A helical surface that mixes arginines and carboxylates with exposed tyrosines and a methionine poses an awkward problem: a binder has to cover the greasy side chains while finding partners for the charged groups it shields from water. That was the situation for this antibody Fv against the head-tail joining protein. All structures and outcomes here were predicted by computation, and none was measured.

Target sequence: MTTQKPNNTNDRLTQRELIDKAFTYLNAFKRHRALAHIKRNERDYEKANYHEMRAYQTFDSLELSLRAIQRGQRDLDGGDE

Starting Fv: VH: EVKLEESGGGLVQPGGSMKLSCVASGFTFSDSYMNWVRQSPEKGLDWVAEIWSKDYNGVTHYAESVKGRFTISRDDSKNSVYLQMNNLRPEDTGIYYCTPDYSPFGYWGQGTLVTVSA VL: DVVMTQTPLSLPVSLGDQASISCRSSQSLLRSNGFTFLHWFLQKPGQSPKLLIYKVSDRYSGVPERFSGSGSGTDFTLKISRVEAEDLGVYFCSQSRIFPQTFGGGTKLEIK

Folding the sequences together gives this model.
Amino acid sequence: MTTQKPNNTNDRLTQRELIDKAFTYLNAFKRHRALAHIKRNERDYEKANYHEMRAYQTFDSLELSLRAIQRGQRDLDGGDE
Amino acid sequence: EVKLEESGGGLVQPGGSMKLSCVASGFTFSDSYMNWVRQSPEKGLDWVAEIWSKDYNGVTHYAESVKGRFTISRDDSKNSVYLQMNNLRPEDTGIYYCTPDYSPFGYWGQGTLVTVSA
Amino acid sequence: DVVMTQTPLSLPVSLGDQASISCRSSQSLLRSNGFTFLHWFLQKPGQSPKLLIYKVSDRYSGVPERFSGSGSGTDFTLKISRVEAEDLGVYFCSQSRIFPQTFGGGTKLEIK
Repeated sequence: MTTQKPNNTNDRLTQRELIDKAFTYLNAFKRHRALAHIKRNERDYEKANYHEMRAYQTFDSLELSLRAIQRGQRDLDGGDE
Repeated sequence: EVKLEESGGGLVQPGGSMKLSCVASGFTFSDSYMNWVRQSPEKGLDWVAEIWSKDYNGVTHYAESVKGRFTISRDDSKNSVYLQMNNLRPEDTGIYYCTPDYSPFGYWGQGTLVTVSA
Repeated sequence: DVVMTQTPLSLPVSLGDQASISCRSSQSLLRSNGFTFLHWFLQKPGQSPKLLIYKVSDRYSGVPERFSGSGSGTDFTLKISRVEAEDLGVYFCSQSRIFPQTFGGGTKLEIK
């Protein structure tokens, strides 16, 4: 087992760190979307709009994380690098 | 009512270090994502860093211009967010605000001035 | 990052005039089935920015009806139908749809 680097640097994330980050984004996306529905049903449109904004931002972050995982897997499969 | 008090700014030489603090109240701090945003006459407002709530593993994000030099952290027991700034440059000069991500964009502290000058 | 460009940098007006401030994004902020998270702030001298308009056209609580926002895609406008003294200061646009949040350079509204 190797020691993982801190995530607060410009260093590349390991595949495990990328996967963990993607699940964090997915969970946050789901919660923000659910809270947006709840707040809109309560007619709290400011909070509903906030949660919708965060859901969109989090979904974009999730997509970026998934693309980074995909690139990393291709590098491992490709062999020569 | 939401209250945010930034502190820790001052004069520092290029290459130096400084740690900013922000104490918050009036909302459930531990549920909130927290941000640092800075303002300078040359560059205007630019977002610096964010830290997510503990429920989401405290994920951090940084502006490209500060990556590798700045570290955001939080202490939920003290309702506080911090910004450790290393290898400071003159372009880091500005007023630094902390702002919660809750109740969209309506709450900013008064700011703390950071001056990086030779 | 999405670059937000404001024009003009300075807008001198007389009280009672209409003022119009432009904000342009380097990428479309329009998303399918989504909202456009384009916001306007006013910063008065010695104060922190305060939210005026969110989501292009929605006035924040307590903001007078003389403030209106419009636009789509990459081009957005804030209008003040009859400028009052308390409206003076620097106006910023900002987007929060595409991470990271980015801000325009500001437009100073000042009396001639």

HC and LC mark the binder's heavy and light chains, numbered sequentially along each chain. At the start, HC Glu50 and HC Asp101 formed salt bridges with target Arg54, while CDR-H2 lay against target Thr24, Tyr25, Ala28 and Arg31. The LC covered the helical stretch from target Glu46 to Asp60.

The first candidate was HC Asp55Gln + HC Asp101Glu + LC Phe37Asn. HC Asp55 had paired with target Arg31, HC Asp101 had touched target Tyr50 as well as Arg54, and LC Phe37 had rested against target Glu52, Met53 and Tyr56. The combination ranked worse than the start and was dropped. No reliable pose emerged. Neutralizing one acid, lengthening another or removing the aromatic ring could each have been responsible.

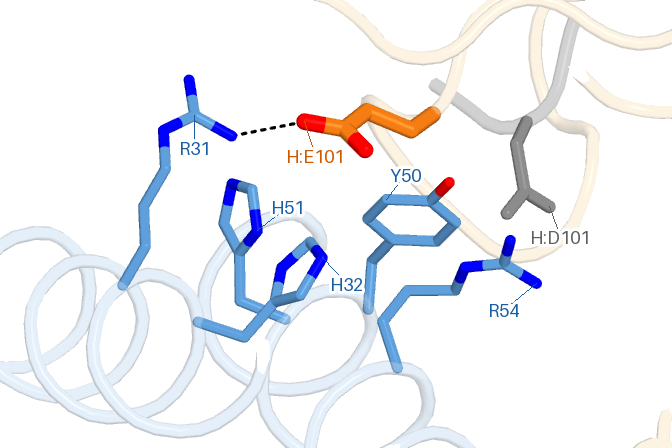
HC Asp101Glu near target Tyr50, His51 and Arg54, with the old side chain in gray, the new one in orange and target residues in blue. Dashes in these pictures mark polar contacts in a single prediction; a bond that most other predictions lack is treated as absent in the text.

HC Tyr102Glu replaced a CDR-H3 tyrosine that only grazed target Tyr50. This edit was predicted to be advantageous and gave the best design so far. The glutamate made equally marginal contact with that residue, so the contacts did not explain the gain. A negative charge may have suited a region containing target Lys47, although no salt bridge appeared.

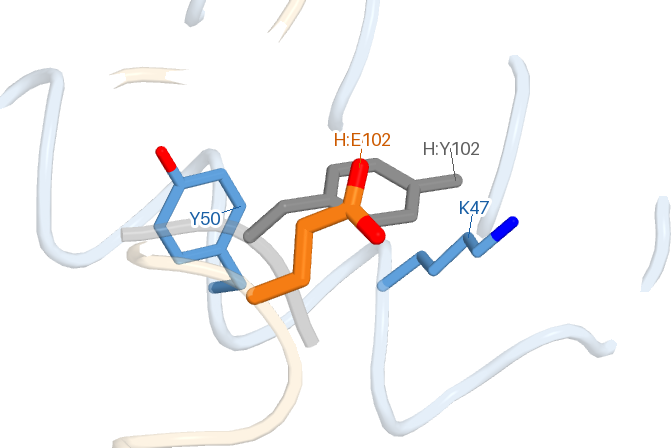
HC Tyr102Glu beside target Lys47 and Tyr50.

On that background, LC Phe99Gln changed a CDR-L3 residue with no consistent target contact. The candidate ranked about the same and was not kept. The glutamine brushed target Arg54, Gln57 and Ser61, apparently too lightly to matter.

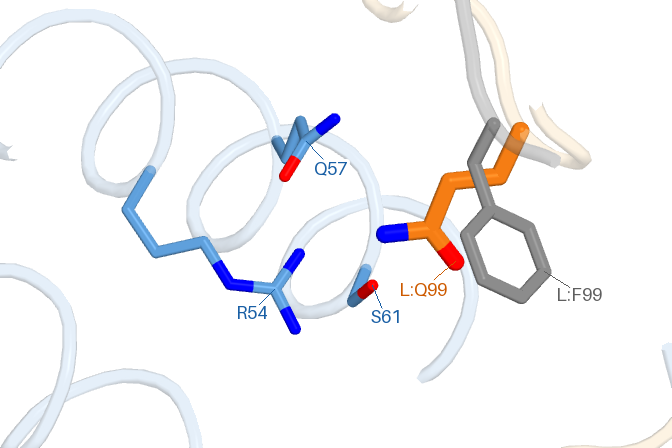
LC Phe99Gln with target Arg54, Gln57 and Ser61.

In CDR-H2, HC Tyr56His altered a ring that lay against target Ala28 and Arg31 and had hydrogen-bonded to the arginine. The edit was predicted to be tolerated, without any gain, and tyrosine stayed. Histidine kept the packing and extended it to target His32, but lost the hydrogen bond. Packing of HC Val59 against target Thr24 and of LC Lys55 against target Asn49 also disappeared. The gains and losses may simply have cancelled.

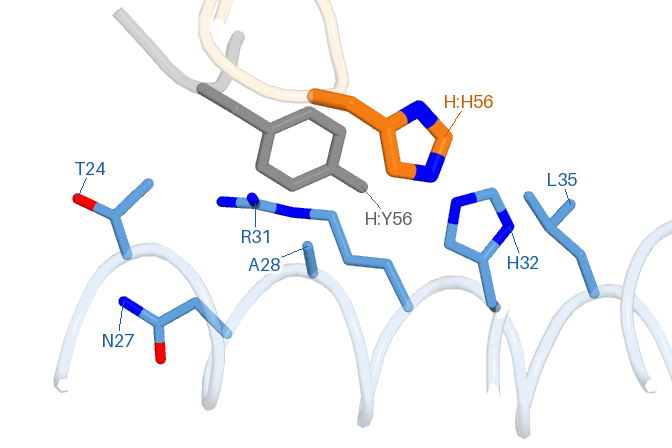
HC Tyr56His among target Ala28, Arg31, His32 and Leu35.

Next came HC Glu50Gln, at a CDR-H2 acid that formed a salt bridge with target Arg54. It ranked lower than the best design so far and was set aside. The complex could not be modelled with confidence. Since glutamine is nearly the same shape as glutamate, the likeliest reading was that the negative charge facing the arginine mattered.

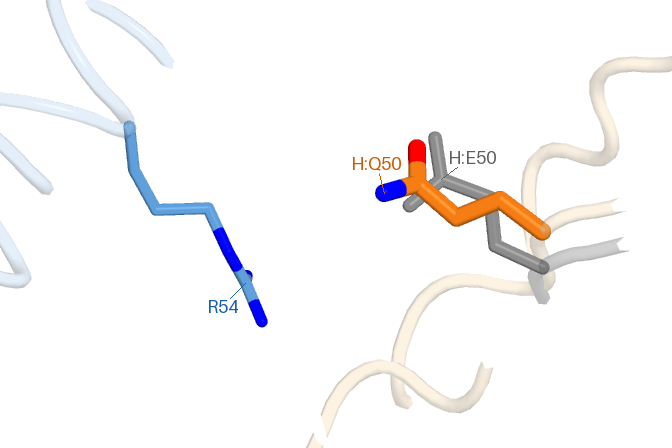
HC Glu50Gln and target Arg54.

Another candidate combined HC Trp52Asn + LC Ser32Phe + LC Phe37Val. The CDR-H2 tryptophan had covered target Tyr25 and Ala28; in CDR-L1, the serine had no stable contact and the phenylalanine sat against target Met53. This set was predicted to be severely damaging and was discarded. It gave no trustworthy pose. Stripping aromatic surface from both chains was a plausible cause, but the new bulk at LC position 32 could also have contributed.

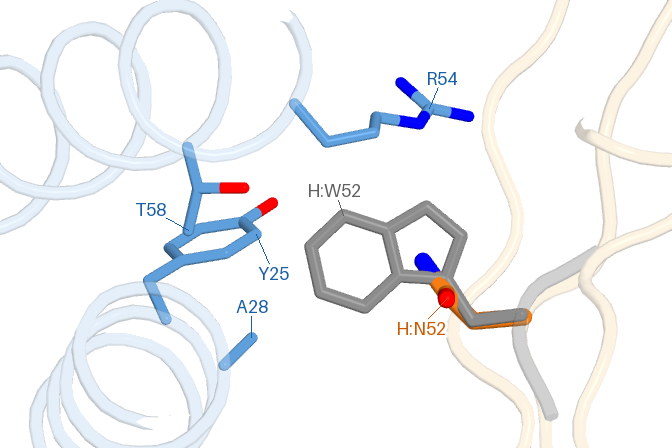
HC Trp52Asn, with the variant superimposed on the earlier design's pose, near target Tyr25, Ala28, Arg54 and Thr58.

LC Phe37Tyr then added a hydroxyl to that same CDR-L1 ring on target Met53. It ranked higher and joined HC Tyr102Glu in the best design so far. The tyrosine still lay against the methionine, while HC Asp101 gained packing against target Arg54 and HC Val59 lost its contact with target Thr24. Aromatic rings generally pair well with methionine's polarizable sulfur. The hydroxyl had no evident target partner, so the benefit may have come from a small shift in fit.

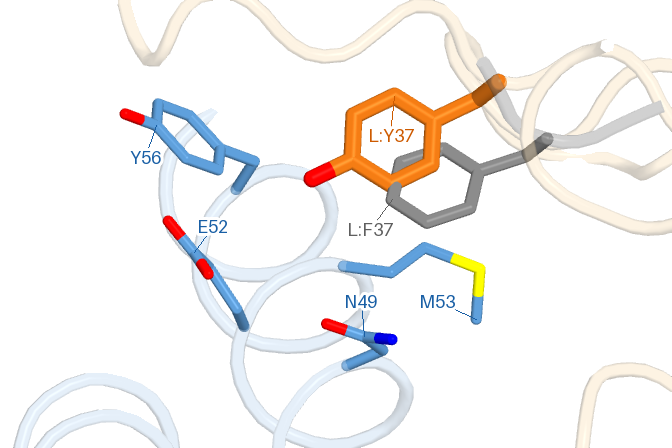
LC Phe37Tyr with target Asn49, Glu52, Met53 and Tyr56.

HC Asp55Ser + LC Phe35Leu + LC Phe99Met followed. In this background the aspartate formed its salt bridge with target Arg31, LC Phe35 in CDR-L1 touched target Glu52, and LC Phe99 now reached target Gln57. Together the edits were predicted to be harmful, and none was retained. The serine had only a backbone hydrogen bond to target Arg31, the leucine met target Asn49, and the methionine stayed on target Gln57. HC Tyr56 picked up target His32, but LC Lys55 lost its hold on target Asn49. The missing salt bridge was a reasonable suspect, though that edit was never tested alone.

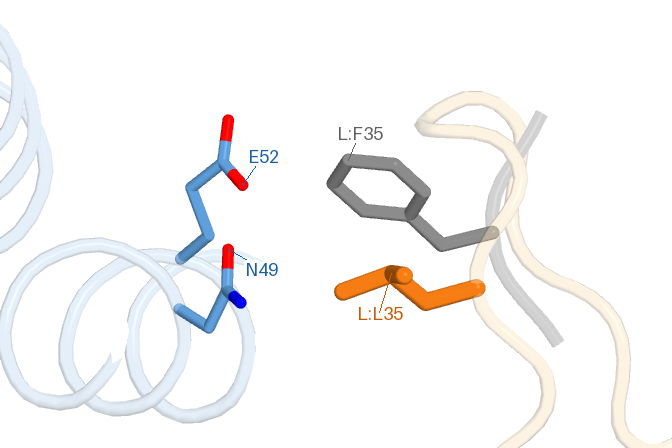
LC Phe35Leu beside target Asn49 and Glu52.

HC Tyr33Phe removed the hydroxyl from a CDR-H1 tyrosine that hydrogen-bonded to target His32 and pressed against both that histidine and target Arg54. The candidate ranked far worse, so tyrosine remained. With no dependable pose, there were no new contacts to inspect. The hydrogen bond may have helped position this particular version of the binder.

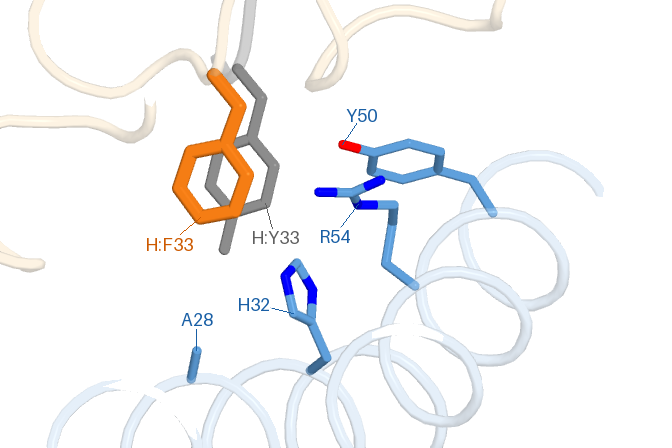
HC Tyr33Phe among target Ala28, His32, Tyr50 and Arg54.

In CDR-L3, LC Ser96Phe replaced a serine that touched target Met53 and made a backbone hydrogen bond to target Gln57. It was predicted to be very harmful and went no further. Phenylalanine preserved both interactions, but packing was lost between HC Asp101 and target Arg54 and between LC Lys55 and target Asn49. The larger ring may have disturbed the fit elsewhere, although the contacts hardly accounted for so large a drop.

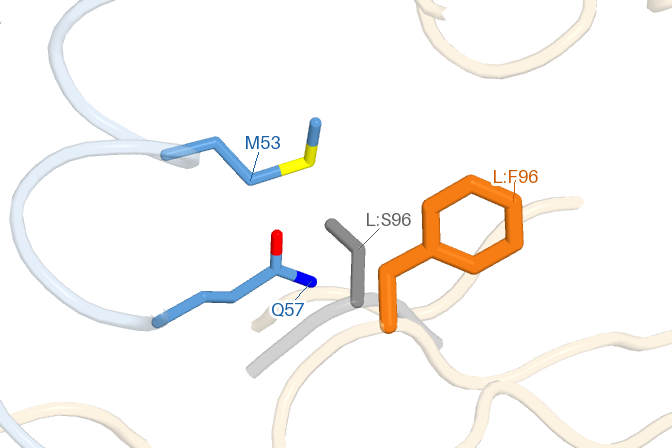
LC Ser96Phe with target Met53 and Gln57.

HC Ser103Gln lengthened a CDR-H3 residue that skimmed target Glu46 and Tyr50. The ranking was essentially unchanged, and the edit was not carried forward. Glutamine only grazed target Tyr50, and HC Asp101 again lost its packing against target Arg54. The position seemed peripheral, and that packing contact alone was probably not decisive.

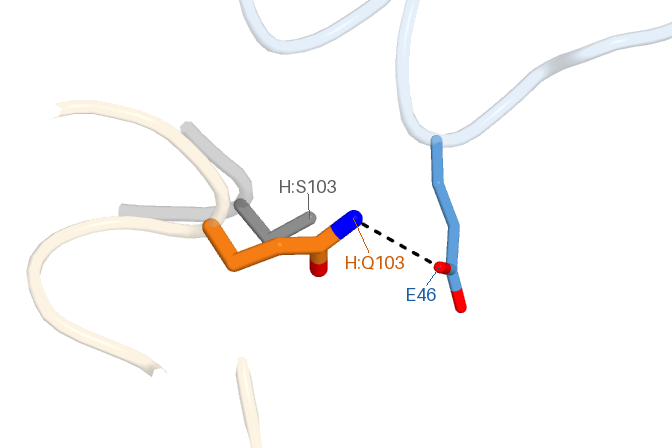
HC Ser103Gln near target Glu46.

LC Ser96Gly removed the side chain from the serine at target Met53 and Gln57. This candidate ranked lower, and serine was kept. The backbone hydrogen bond to target Gln57 survived, but the methionine contact went, as did the hydrogen bond from LC Lys55 to target Asn49; HC Trp52 gained a contact with target Thr24. Taken with the phenylalanine result, this suggested a preference for a small side chain, with glycine perhaps leaving a gap or loosening the loop.

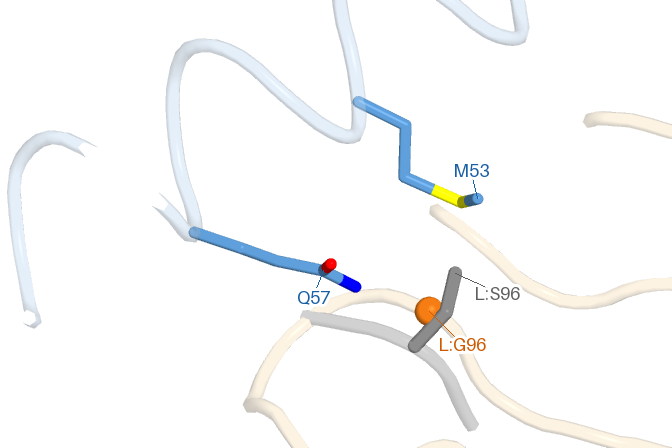
LC Ser96Gly beside target Met53 and Gln57.

The next candidate was HC Tyr56Phe + HC Pro104Tyr + LC Phe99Gln. Beforehand, HC Tyr56 lay on target Ala28 and Arg31, HC Pro104 in CDR-H3 had no persistent contact, and LC Phe99 touched target Gln57. The combination ranked better, and all three edits entered the best design so far. HC Phe56 spread across target Ala28, Arg31, His32 and Leu35, HC Tyr104 reached target Met53, and LC Gln99 both touched and hydrogen-bonded to target Gln57. Elsewhere, LC Tyr54 gained a hydrogen bond to target Glu46, and LC Phe35 moved from target Glu52 to Asn49. HC Asp101 lost its packing against target Arg54, and LC Lys55 its hydrogen bond to target Asn49.

Broader nonpolar coverage and an amide pairing were plausible benefits, but no single edit could take the credit. LC Phe99Gln alone had made no difference on an earlier background.

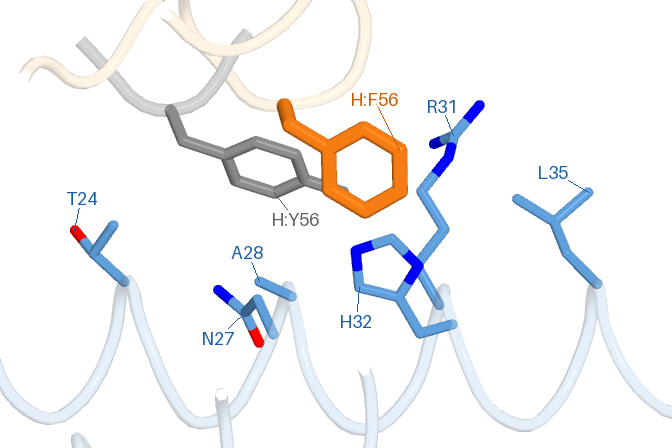
HC Tyr56Phe among target Ala28, Arg31, His32 and Leu35.

LC Asn33His changed a CDR-L1 asparagine that nestled against target Glu52 and Tyr56, with a hydrogen bond to the glutamate and a backbone hydrogen bond to the tyrosine. It was predicted to be damaging and was rejected. Histidine retained only the packing against target Tyr56. LC Ser32 lost its hydrogen bond to that tyrosine, while LC Arg97 moved against the ring and took over the salt bridge to target Asp60 from LC Arg31. The compact amide had probably supported a polar network that the larger ring could not reproduce.

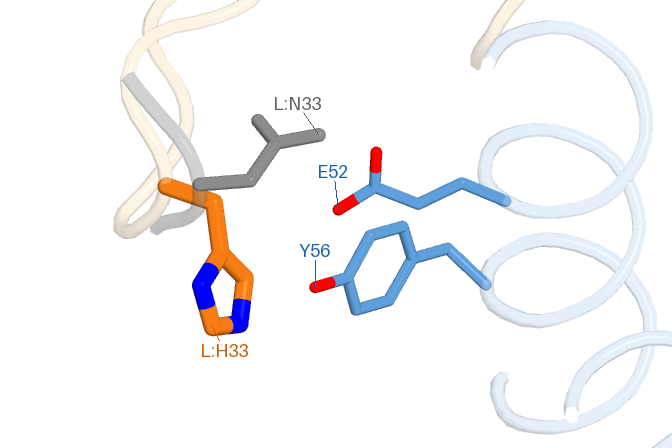
LC Asn33His with target Glu52 and Tyr56.

LC Asn33Leu swapped the same asparagine, bonded to target Glu52 and Tyr56, for a nonpolar residue of similar shape. It ranked far lower, leaving asparagine in place. Leucine also kept only the packing against target Tyr56. That tyrosine lost its contacts with LC Arg31 and Ser32, and LC Phe35 left target Asn49. LC Arg97 gained target Tyr56 and Asp60, and HC Trp52 gained target Thr24, evidently without compensating. Both replacements pointed to the asparagine's hydrogen bonds, and leucine may have paid extra for placing hydrocarbon near a carboxylate.

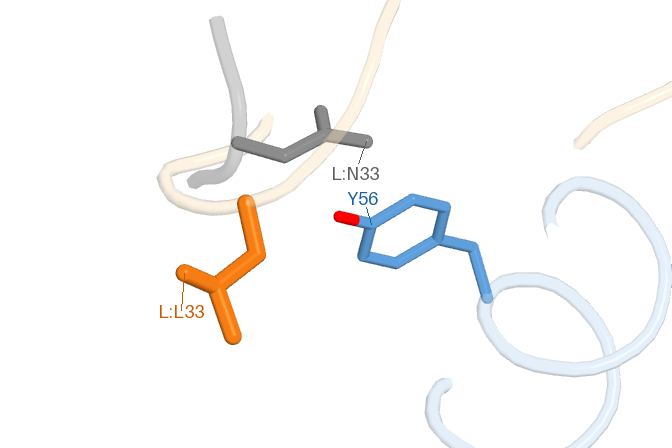
LC Asn33Leu beside target Tyr56, with the old binder superimposed on the new pose.

HC Tyr33Phe was then tried on the current background, where the tyrosine still hydrogen-bonded to target His32 and lay against target His32 and Arg54. This time it was predicted to be helpful and was kept. Phenylalanine gave up the hydrogen bond and preserved the packing, which did not by itself explain the gain. Only HC Tyr56Phe + HC Pro104Tyr + LC Phe99Gln separated this candidate from the earlier attempt. Those edits may have secured the pose or made the surroundings of target His32 less polar, leaving the hydroxyl dispensable.

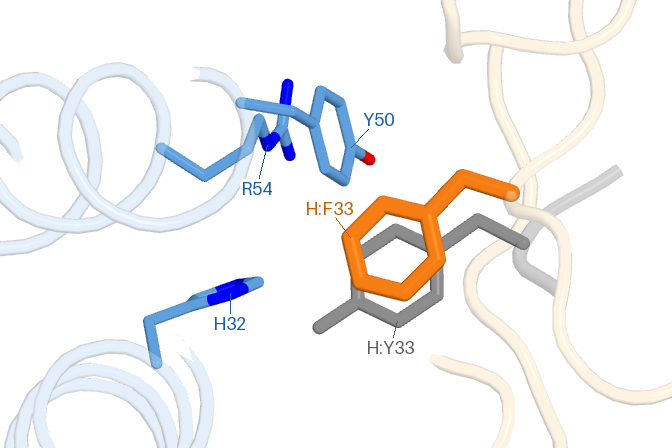
HC Tyr33Phe with target His32, Tyr50 and Arg54.

That candidate was the best overall: VH: EVKLEESGGGLVQPGGSMKLSCVASGFTFSDSFMNWVRQSPEKGLDWVAEIWSKDFNGVTHYAESVKGRFTISRDDSKNSVYLQMNNLRPEDTGIYYCTPDESYFGYWGQGTLVTVSA VL: DVVMTQTPLSLPVSLGDQASISCRSSQSLLRSNGFTYLHWFLQKPGQSPKLLIYKVSDRYSGVPERFSGSGSGTDFTLKISRVEAEDLGVYFCSQSRIQPQTFGGGTKLEIK

It carried HC Tyr33Phe + HC Tyr56Phe + HC Tyr102Glu + HC Pro104Tyr + LC Phe37Tyr + LC Phe99Gln. It ranked far better than the start, and its interface was predicted with confidence.

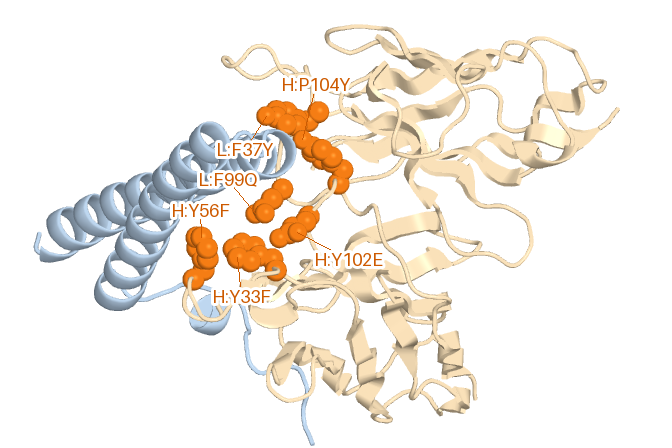
The whole final complex, with the target in pale blue, the binder in pale orange and side chains that differ from the start as orange spheres.

For this target, the predictions favored matched charges alongside aromatic packing. The final model placed the acids HC Glu50 and Asp101 at target Arg54, HC Asp55 at target Arg31, and LC Arg31 at target Asp60, with HC Glu102 resting against target Tyr50. Aromatic rings covered much of the rest: HC Trp52 on target Tyr25 and Ala28, HC Phe56 on the patch from target Ala28 to Leu35, and HC Tyr104 and LC Tyr37 on target Met53. HC position 33 supplied a ring against target His32 and Arg54, with phenylalanine preferred only in the later background. The favored polar residues were LC Asn33 at target Glu52 and Tyr56, and the small LC Ser96 at target Gln57, accompanied there by LC Gln99.

The predictions argued against neutralizing HC Glu50, replacing LC Asn33 with histidine or leucine, and putting either a bulky ring or glycine at LC position 96. Combinations that removed the charge of HC Asp55 or the rings at HC position 52 and LC positions 35 and 37 also ranked lower, though the individual costs remained unknown. They also favored retesting a conservative edit after the surrounding interface had changed, since its effect could reverse.